# A minibinder for an ImmA/IrrE family metallo-endopeptidase

Target, from Alphaproteobacteria (possibly one domain of the protein): MIIPSKFIPIIDKYTAEAPVNLGGLASELGLEVYQSTLEPKISGLIEPSNTAPSGFLIKLNRHDPIVRQRFTLAHEIAHFLLHRFDIGRGVVDDTLYRSNLSDRKEVEANKLAARLIMPMRKIREEMSQLEHLTEDQIVEHLAKKFKVSQEAMRIKIGL

Starting binder, 64 residues: MRELTREERLEAAFRRSLETLARAGVSAAGRARIERIYERIKRERPEELDPQLLGFAVSMIVPD

The predicted pose of the binder on its target:
Amino acid sequence: MIIPSKFIPIIDKYTAEAPVNLGGLASELGLEVYQSTLEPKISGLIEPSNTAPSGFLIKLNRHDPIVRQRFTLAHEIAHFLLHRFDIGRGVVDDTLYRSNLSDRKEVEANKLAARLIMPMRKIREEMSQLEHLTEDQIVEHLAKKFKVSQEAMRIKIGL
Amino acid sequence: MRELTREERLEAAFRRSLETLARAGVSAAGRARIERIYERIKRERPEELDPQLLGFAVSMIVPD
Repeated sequence: MIIPSKFIPIIDKYTAEAPVNLGGLASELGLEVYQSTLEPKISGLIEPSNTAPSGFLIKLNRHDPIVRQRFTLAHEIAHFLLHRFDIGRGVVDDTLYRSNLSDRKEVEANKLAARLIMPMRKIREEMSQLEHLTEDQIVEHLAKKFKVSQEAMRIKIGL
Repeated sequence: MRELTREERLEAAFRRSLETLARAGVSAAGRARIERIYERIKRERPEELDPQLLGFAVSMIVPD
């Protein structure tokens, strides 16, 4: 999983603080982000844009909980960083034989999204101040600080 | 027809996520590790699992 080197300084800037300002990150990458009414099963999408400096825009389902919208935004940013050449080129996988490649890309996007929204360097910094707490209290504190679900934080840090 | 329970929706989402990981090339050993973690969370903290986010969560466990 390789991120173009030109984006690394931007990612480092935004992942240095918690909660990660995903909207700011998207903006500095040249992405436009909209909260829209989408069909109930659609959390978000990324598509070509004639107006965005990057050439792409992201739509988030405004009816999703904010925690989910944050995951969705991180996920679509990850697709931009890793898979942008597939967006809007008519690369529609045949559901029968191309789903393995699509599944790999979705897994890659989710792994990078997790690194964007829950950067381990910042998590370790915050945890150094929580040594007196129980595991459940640590998870609750970090989930609140990073504005993610307790499920996601628990999985991220192994507690 | 009755609505699926939360637990039924979780199981369906988890099974779908494992199938996705298998198609993505995650080994049987890797999938077994993911299953053990999921079962621990389901046993100890079932309220933390969200069927709509489970695929994302499962992907975070996958080895690089």

The starting binder laid its helix 3 across a largely helical site, with a hydrophobic patch formed by the target's Phe71, Ala114, Met118, Ala152 and Ile155. Charged target residues ringed the patch, including Arg68, Asp103, Lys111, Glu151 and Arg154. All structures and binding effects here came from prediction, not measurement. Each variant was built on the working design, the best one up to that point.

## Helix 1 and the approach to helix 3

The first swap was T20R, in helix 1, where the binder's Thr20 rested against the target's Asp103. Versus the starting design, the variant was predicted to be about as good a binder, and it was not kept. Arg20 formed a salt bridge with Asp103 but also came near the target's Arg98, so attraction and repulsion may have cancelled.

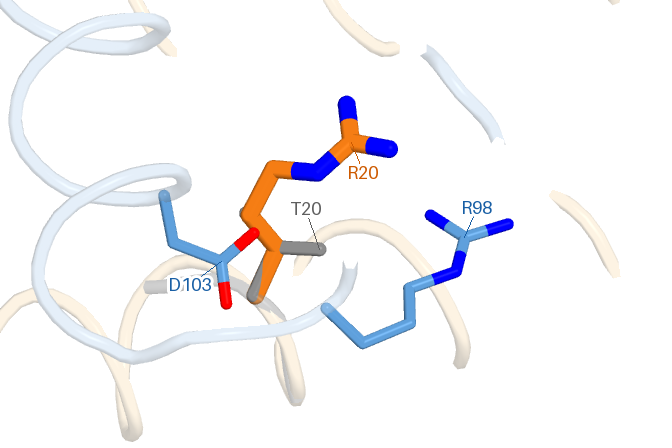
T20R beside the target's Arg98 and Asp103, with the old side chain gray, the new one orange and target residues blue. Throughout, dashed lines are the polar contacts of just the one model drawn; the text follows the consensus of the predictions, so the two can differ.

E48R and L49D changed the loop before helix 3. The binder's Glu48 had lain against the target's Gln150, Glu151 and Arg154, forming a salt bridge with the last, while Leu49 touched Glu151. Predicted binding went up sharply, and this became the working design. Asp49 paired with the target's Arg68, which Arg48 only grazed. The binder also shifted: helix 1 lost its packing on Asp103, and Arg33 in helix 2 reached the target's Ile155 and Gly158. The gain may have come from this new seating as much as from either side chain.

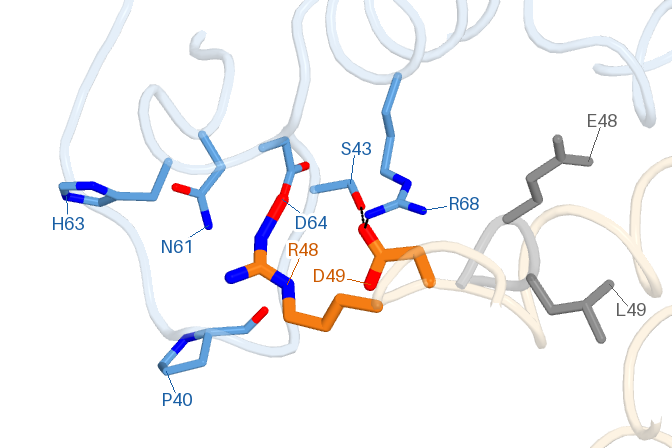
E48R and L49D near the target's His63, Asp64 and Arg68, with the old binder laid onto the new pose.

L53H and V62I came next. The binder's Leu53, in helix 3, now sat on the target's Glu151 and Ala152, while Val62, in the tail, touched Val107 and made a backbone hydrogen bond to Lys111. Modelled recognition of the target was better, and both swaps were carried forward. Ile62 reproduced the valine's contacts, and His53 kept the leucine's while adding a hydrogen bond to the target's Ser149. That bond was a plausible source of the gain, though neither swap was tested alone.

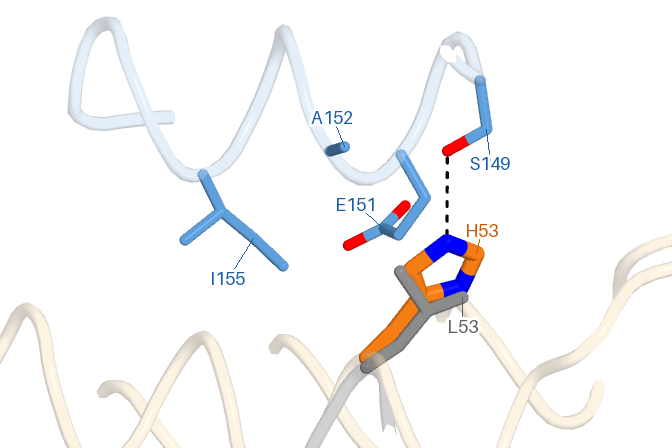
L53H among the target's Ser149, Glu151, Ala152 and Ile155.

## Helix 2 and the target's C-terminus

R33K and R40H replaced two arginines in helix 2. Arg33 had hydrogen-bonded to the backbone of the target's Ile155 and lain against Gly158. Arg40 had formed a salt bridge with Glu151, bonded to the Leu159 backbone and leaned on Arg154 despite their like charges. The binder's predicted hold was weaker, and the pair was dropped. Lys33 merely brushed Gly158, and His40 retained only the Arg154 contact. The shorter side chains probably could not reproduce arginine's reach and hydrogen bonding.

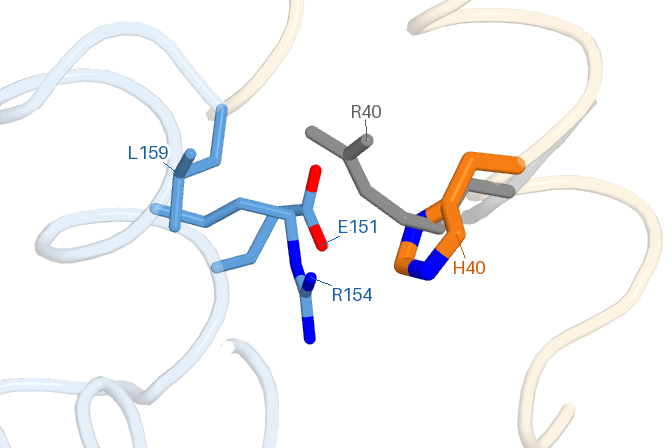
R40H with the target's Glu151, Arg154 and Leu159.

R33E and I37A altered the same arginine at position 33 and the binder's Ile37, which sat against the target's Ile155. The predicted call was much reduced binding, and the variant was discarded. No reliable binding position emerged. Glutamate cannot donate a hydrogen bond to a backbone carbonyl and alanine offers little hydrophobic surface, so helix 2 may have lost two supports at once.

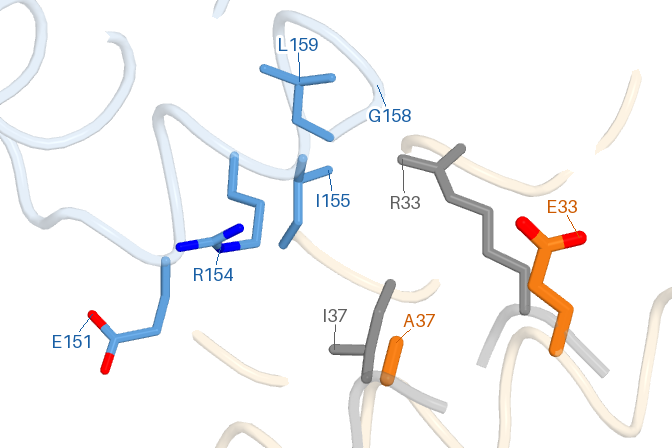
R33E and I37A near the target's Ile155, Gly158 and Leu159.

I37F enlarged that same neighbour of Ile155, while G55E replaced a helix 3 glycine that skimmed the target's Asn110. Versus the working design, this was predicted to be the weaker binder, and it was set aside. Phe37 touched both Glu151 and Ile155, but the binder's Arg33 lost its contacts and Arg40 no longer leaned on Arg154. The ring may have pushed helix 2 out of place. Glu55 still only skimmed Asn110, and its share in the loss was unknown.

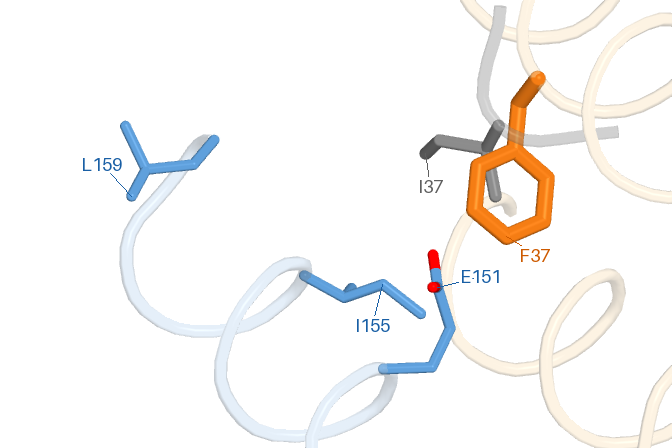
I37F with the target's Glu151, Ile155 and Leu159.

## Between Arg68 and Glu151

D49R and H53L replaced the binder's Asp49, which lay against the target's Arg68, and His53, which bonded to Ser149 and touched Glu151 and Ala152. Computed binding went down steeply, so neither was kept. Arg49 found no stable partner, and Leu53 gave up the hydrogen bond while reaching Ile155. The binder moved, breaking the links from its Arg23 to Asp103 and from its Arg40 to Leu159. Repulsion between Arg49 and the target's Arg68 was a possible cause.

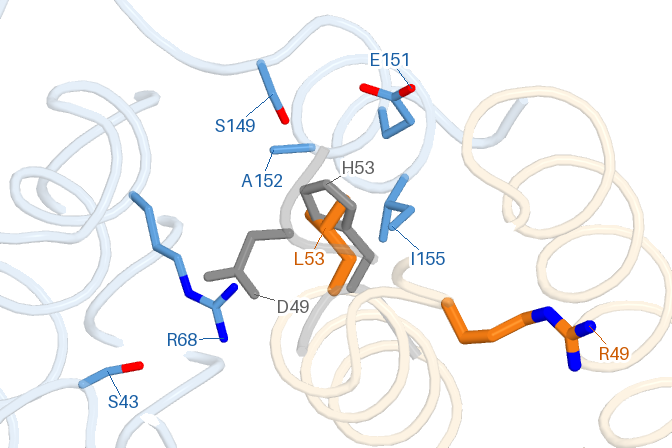
H53L and D49R with the target's Arg68, Ser149, Glu151 and Ala152.

R40L and I41S changed two helix 2 residues that met the target's Glu151, Arg40 through its salt bridge and Ile41 through packing. Predicted recognition was far poorer, and the pair was rejected. The binder could not be placed with confidence. Leucine can make none of Arg40's polar bonds and serine has little of isoleucine's bulk, so either could have contributed.

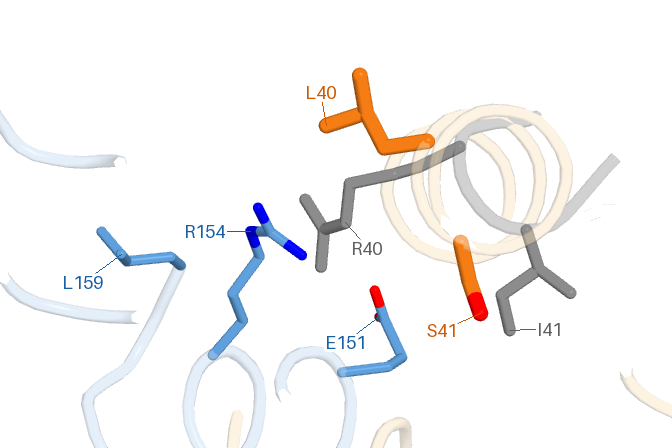
R40L and I41S laid onto the earlier design's pose, near the target's Glu151, Arg154 and Leu159.

D49L and H53L again replaced the binder's contacts with Arg68 and Ser149. The modelled hold was essentially unchanged, and the working design stayed. Leu49 had no lasting contact, and Leu53 touched Glu151 and Ile155. In a shifted pose, the binder's Arg40 paired with the target's Asp136 and Arg48 took over Glu151, perhaps making up for the lost bonds. Since this variant differed from D49R/H53L only at position 49, the arginine there accounted for the gap between them.

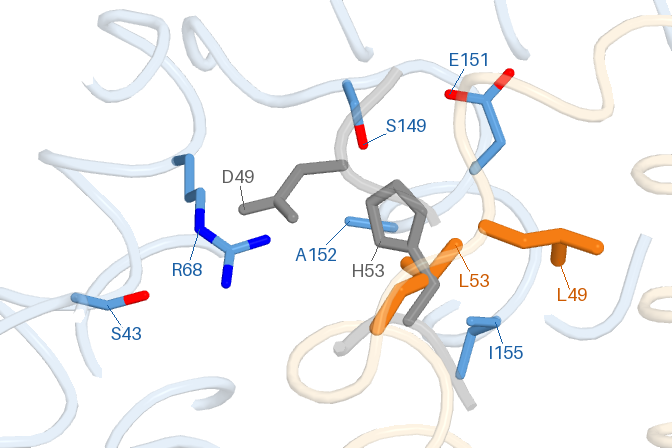
H53L and D49L with the target's Arg68, Ser149, Glu151 and Ile155.

E44G removed a side chain that just reached the target's Arg154 from the loop after helix 2. The prediction was enhanced binding, and the swap joined the working design. Gly44 made no consistent target contact, so contacts did not explain the gain. Glycine's backbone freedom may have suited the turn.

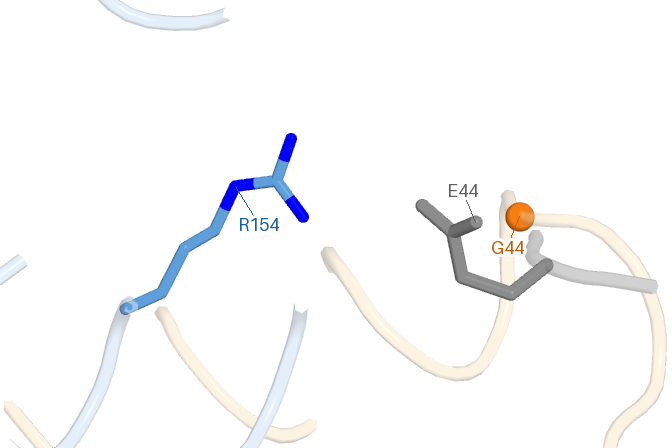
E44G near the target's Arg154.

## Helix 3 and the hydrophobic patch

G55A and M60Q both fell in helix 3. Gly55 had grazed the target's Asn110, and Met60 had lain against Lys111, Ala114 and Ile155. Versus the working design, the variant was predicted to be the stronger binder, and it was adopted. Ala55 still only grazed Asn110, and Gln60 touched just Ile155. The binder's Ile62 gained packing on Lys111, while Ser59 lost a hydrogen bond to Asn110. These contacts offered no clear explanation, although alanine may have steadied the helix.

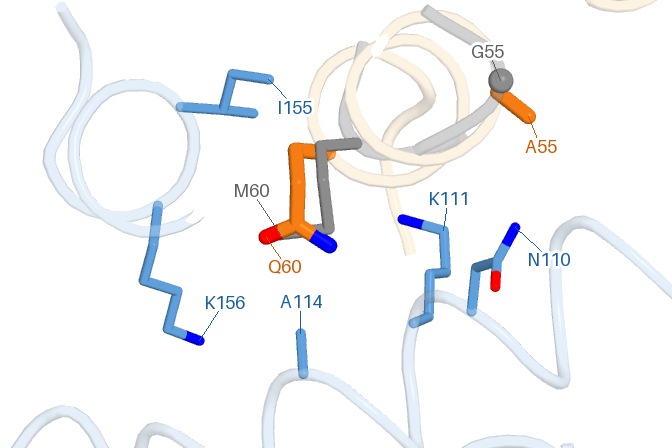
M60Q and G55A with the target's Asn110, Lys111, Ala114 and Ile155.

R40H returned, paired with F56E. The binder's Arg40 had bonded to Glu151 and Leu159, while Phe56 covered the target's Phe71, Ala114, Met118, Ala152 and Ile155. Predicted binding fell a long way, and the variant was dropped. His40 again touched only Arg154. Glu56 formed a salt bridge with Arg68 but kept only Phe71 from the patch. A new charge pair apparently could not repay the lost hydrophobic burial and Arg40 bonds.

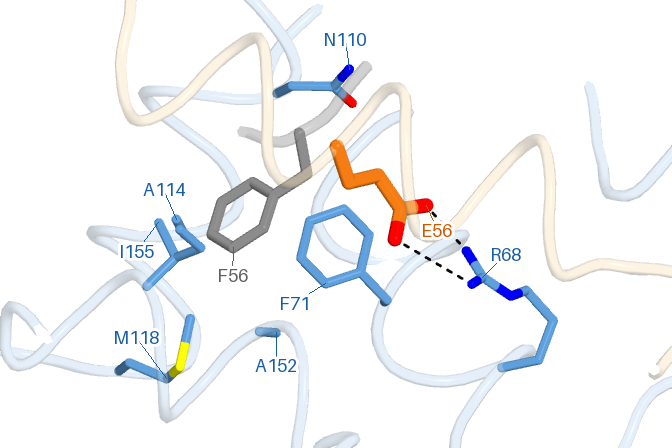
F56E with the target's Arg68, Phe71, Ala114, Met118 and Ile155.

## The binder's periphery and central face

T20I and E35R changed the binder's Thr20, now only brushing the target's Asp103 and Val107, and Glu35, which had no regular target contact. Recognition was predicted to stay about the same, and the swaps were not taken up. Ile20 settled against Asp103, and Arg35 stayed clear of the target. Both positions were probably too peripheral to matter much.

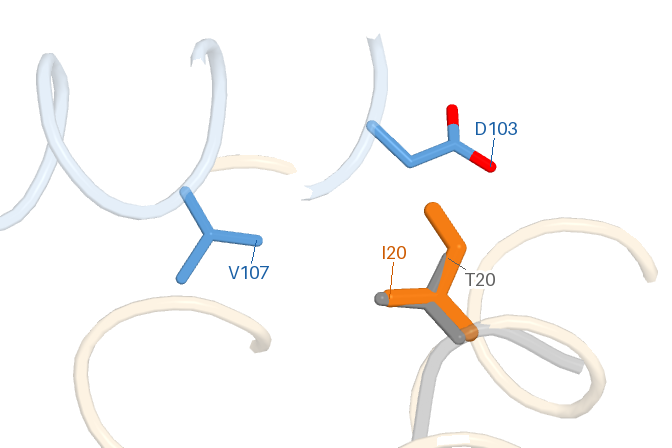
T20I beside the target's Asp103 and Val107.

S27P and R31I replaced the binder's Ser27, in the loop before helix 2, and Arg31, within that helix. Neither had a steady target contact. The computed hold was much weaker, and both were discarded. No dependable pose was found. With no direct contact at stake, the swaps may have disturbed the binder's own fold.

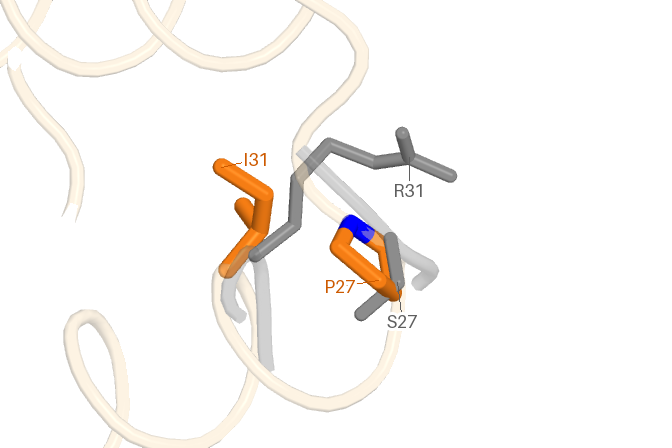
S27P and R31I laid onto the earlier design's pose, with no target residue near enough to draw.

E19A, in helix 1, was then paired with R31I, and again neither original residue engaged the target. The predicted call was greatly reduced binding, and the working design stood. The new side chains also stayed off the target, while the binder's Pro51 gained a contact with Tyr97 and Ile62 lost its packing on Lys111. These changes hardly explained the drop. R31I was common to this variant and the previous one, which made it a suspect, but it was never tested alone.

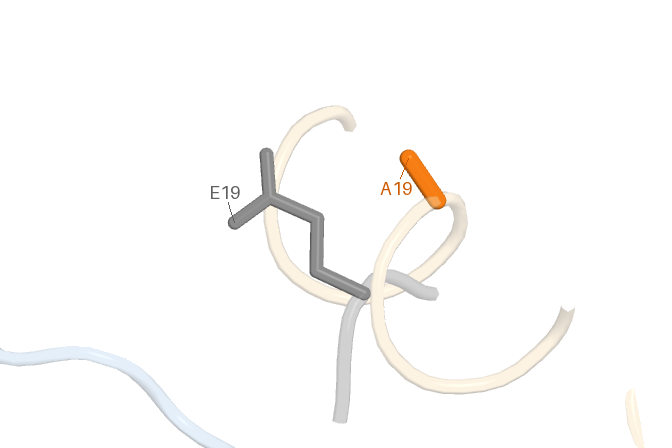
E19A, with no target residue near enough to draw.

Q52I and F56W changed the binding face of helix 3. Gln52 had hydrogen-bonded to and lain against the target's Arg68, and Phe56 had filled the hydrophobic patch. Versus the working design, this was predicted to be a far weaker binder, and it was not kept. It yielded no trustworthy pose. Isoleucine cannot make the bond to Arg68, and tryptophan may have been too large for the patch.

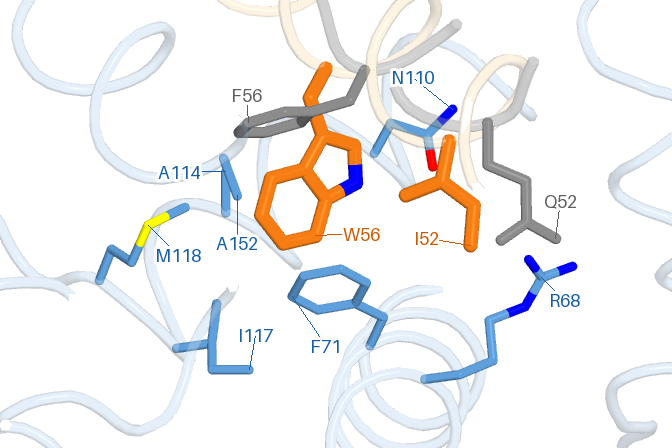
F56W and Q52I with the target's Arg68, Phe71, Ala114 and Met118.

## What the target wants

The best design carried E44G, E48R, L49D, L53H, G55A, M60Q and V62I. It had a confidently modelled interface and was predicted to bind far better than the start.

Final binder: MRELTREERLEAAFRRSLETLARAGVSAAGRARIERIYERIKRGRPERDDPQHLAFAVSQIIPD

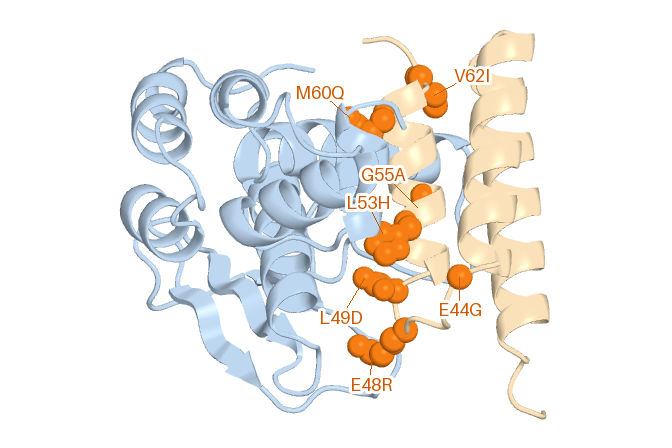
The final complex, with the target pale blue, the binder pale orange and side chains that differ from the start as orange spheres.

The predictions favored a binder with Phe56 on the hydrophobic patch and a hydrogen-bonding Gln52 beside the target's Arg68. In helix 2, they favored arginines at 33 and 40, reaching the target's C-terminal backbone and Glu151, with isoleucines at 37 and 41 against Ile155 and Glu151. The binder's Ile62 and Asp64 held the far end at Val107 and Lys111. Asp49 and His53 suited the polar rim, although a pair of leucines did about as well.

The predictions argued against arginine at binder position 49. Since most swaps came in pairs, the other warnings were less certain: a charged or larger residue at 56, a smaller or bulkier one at 37, and replacement of Arg33, Arg40 or even the noncontacting Arg31. New contacts from position 20 to the target's Asp103 brought no predicted benefit.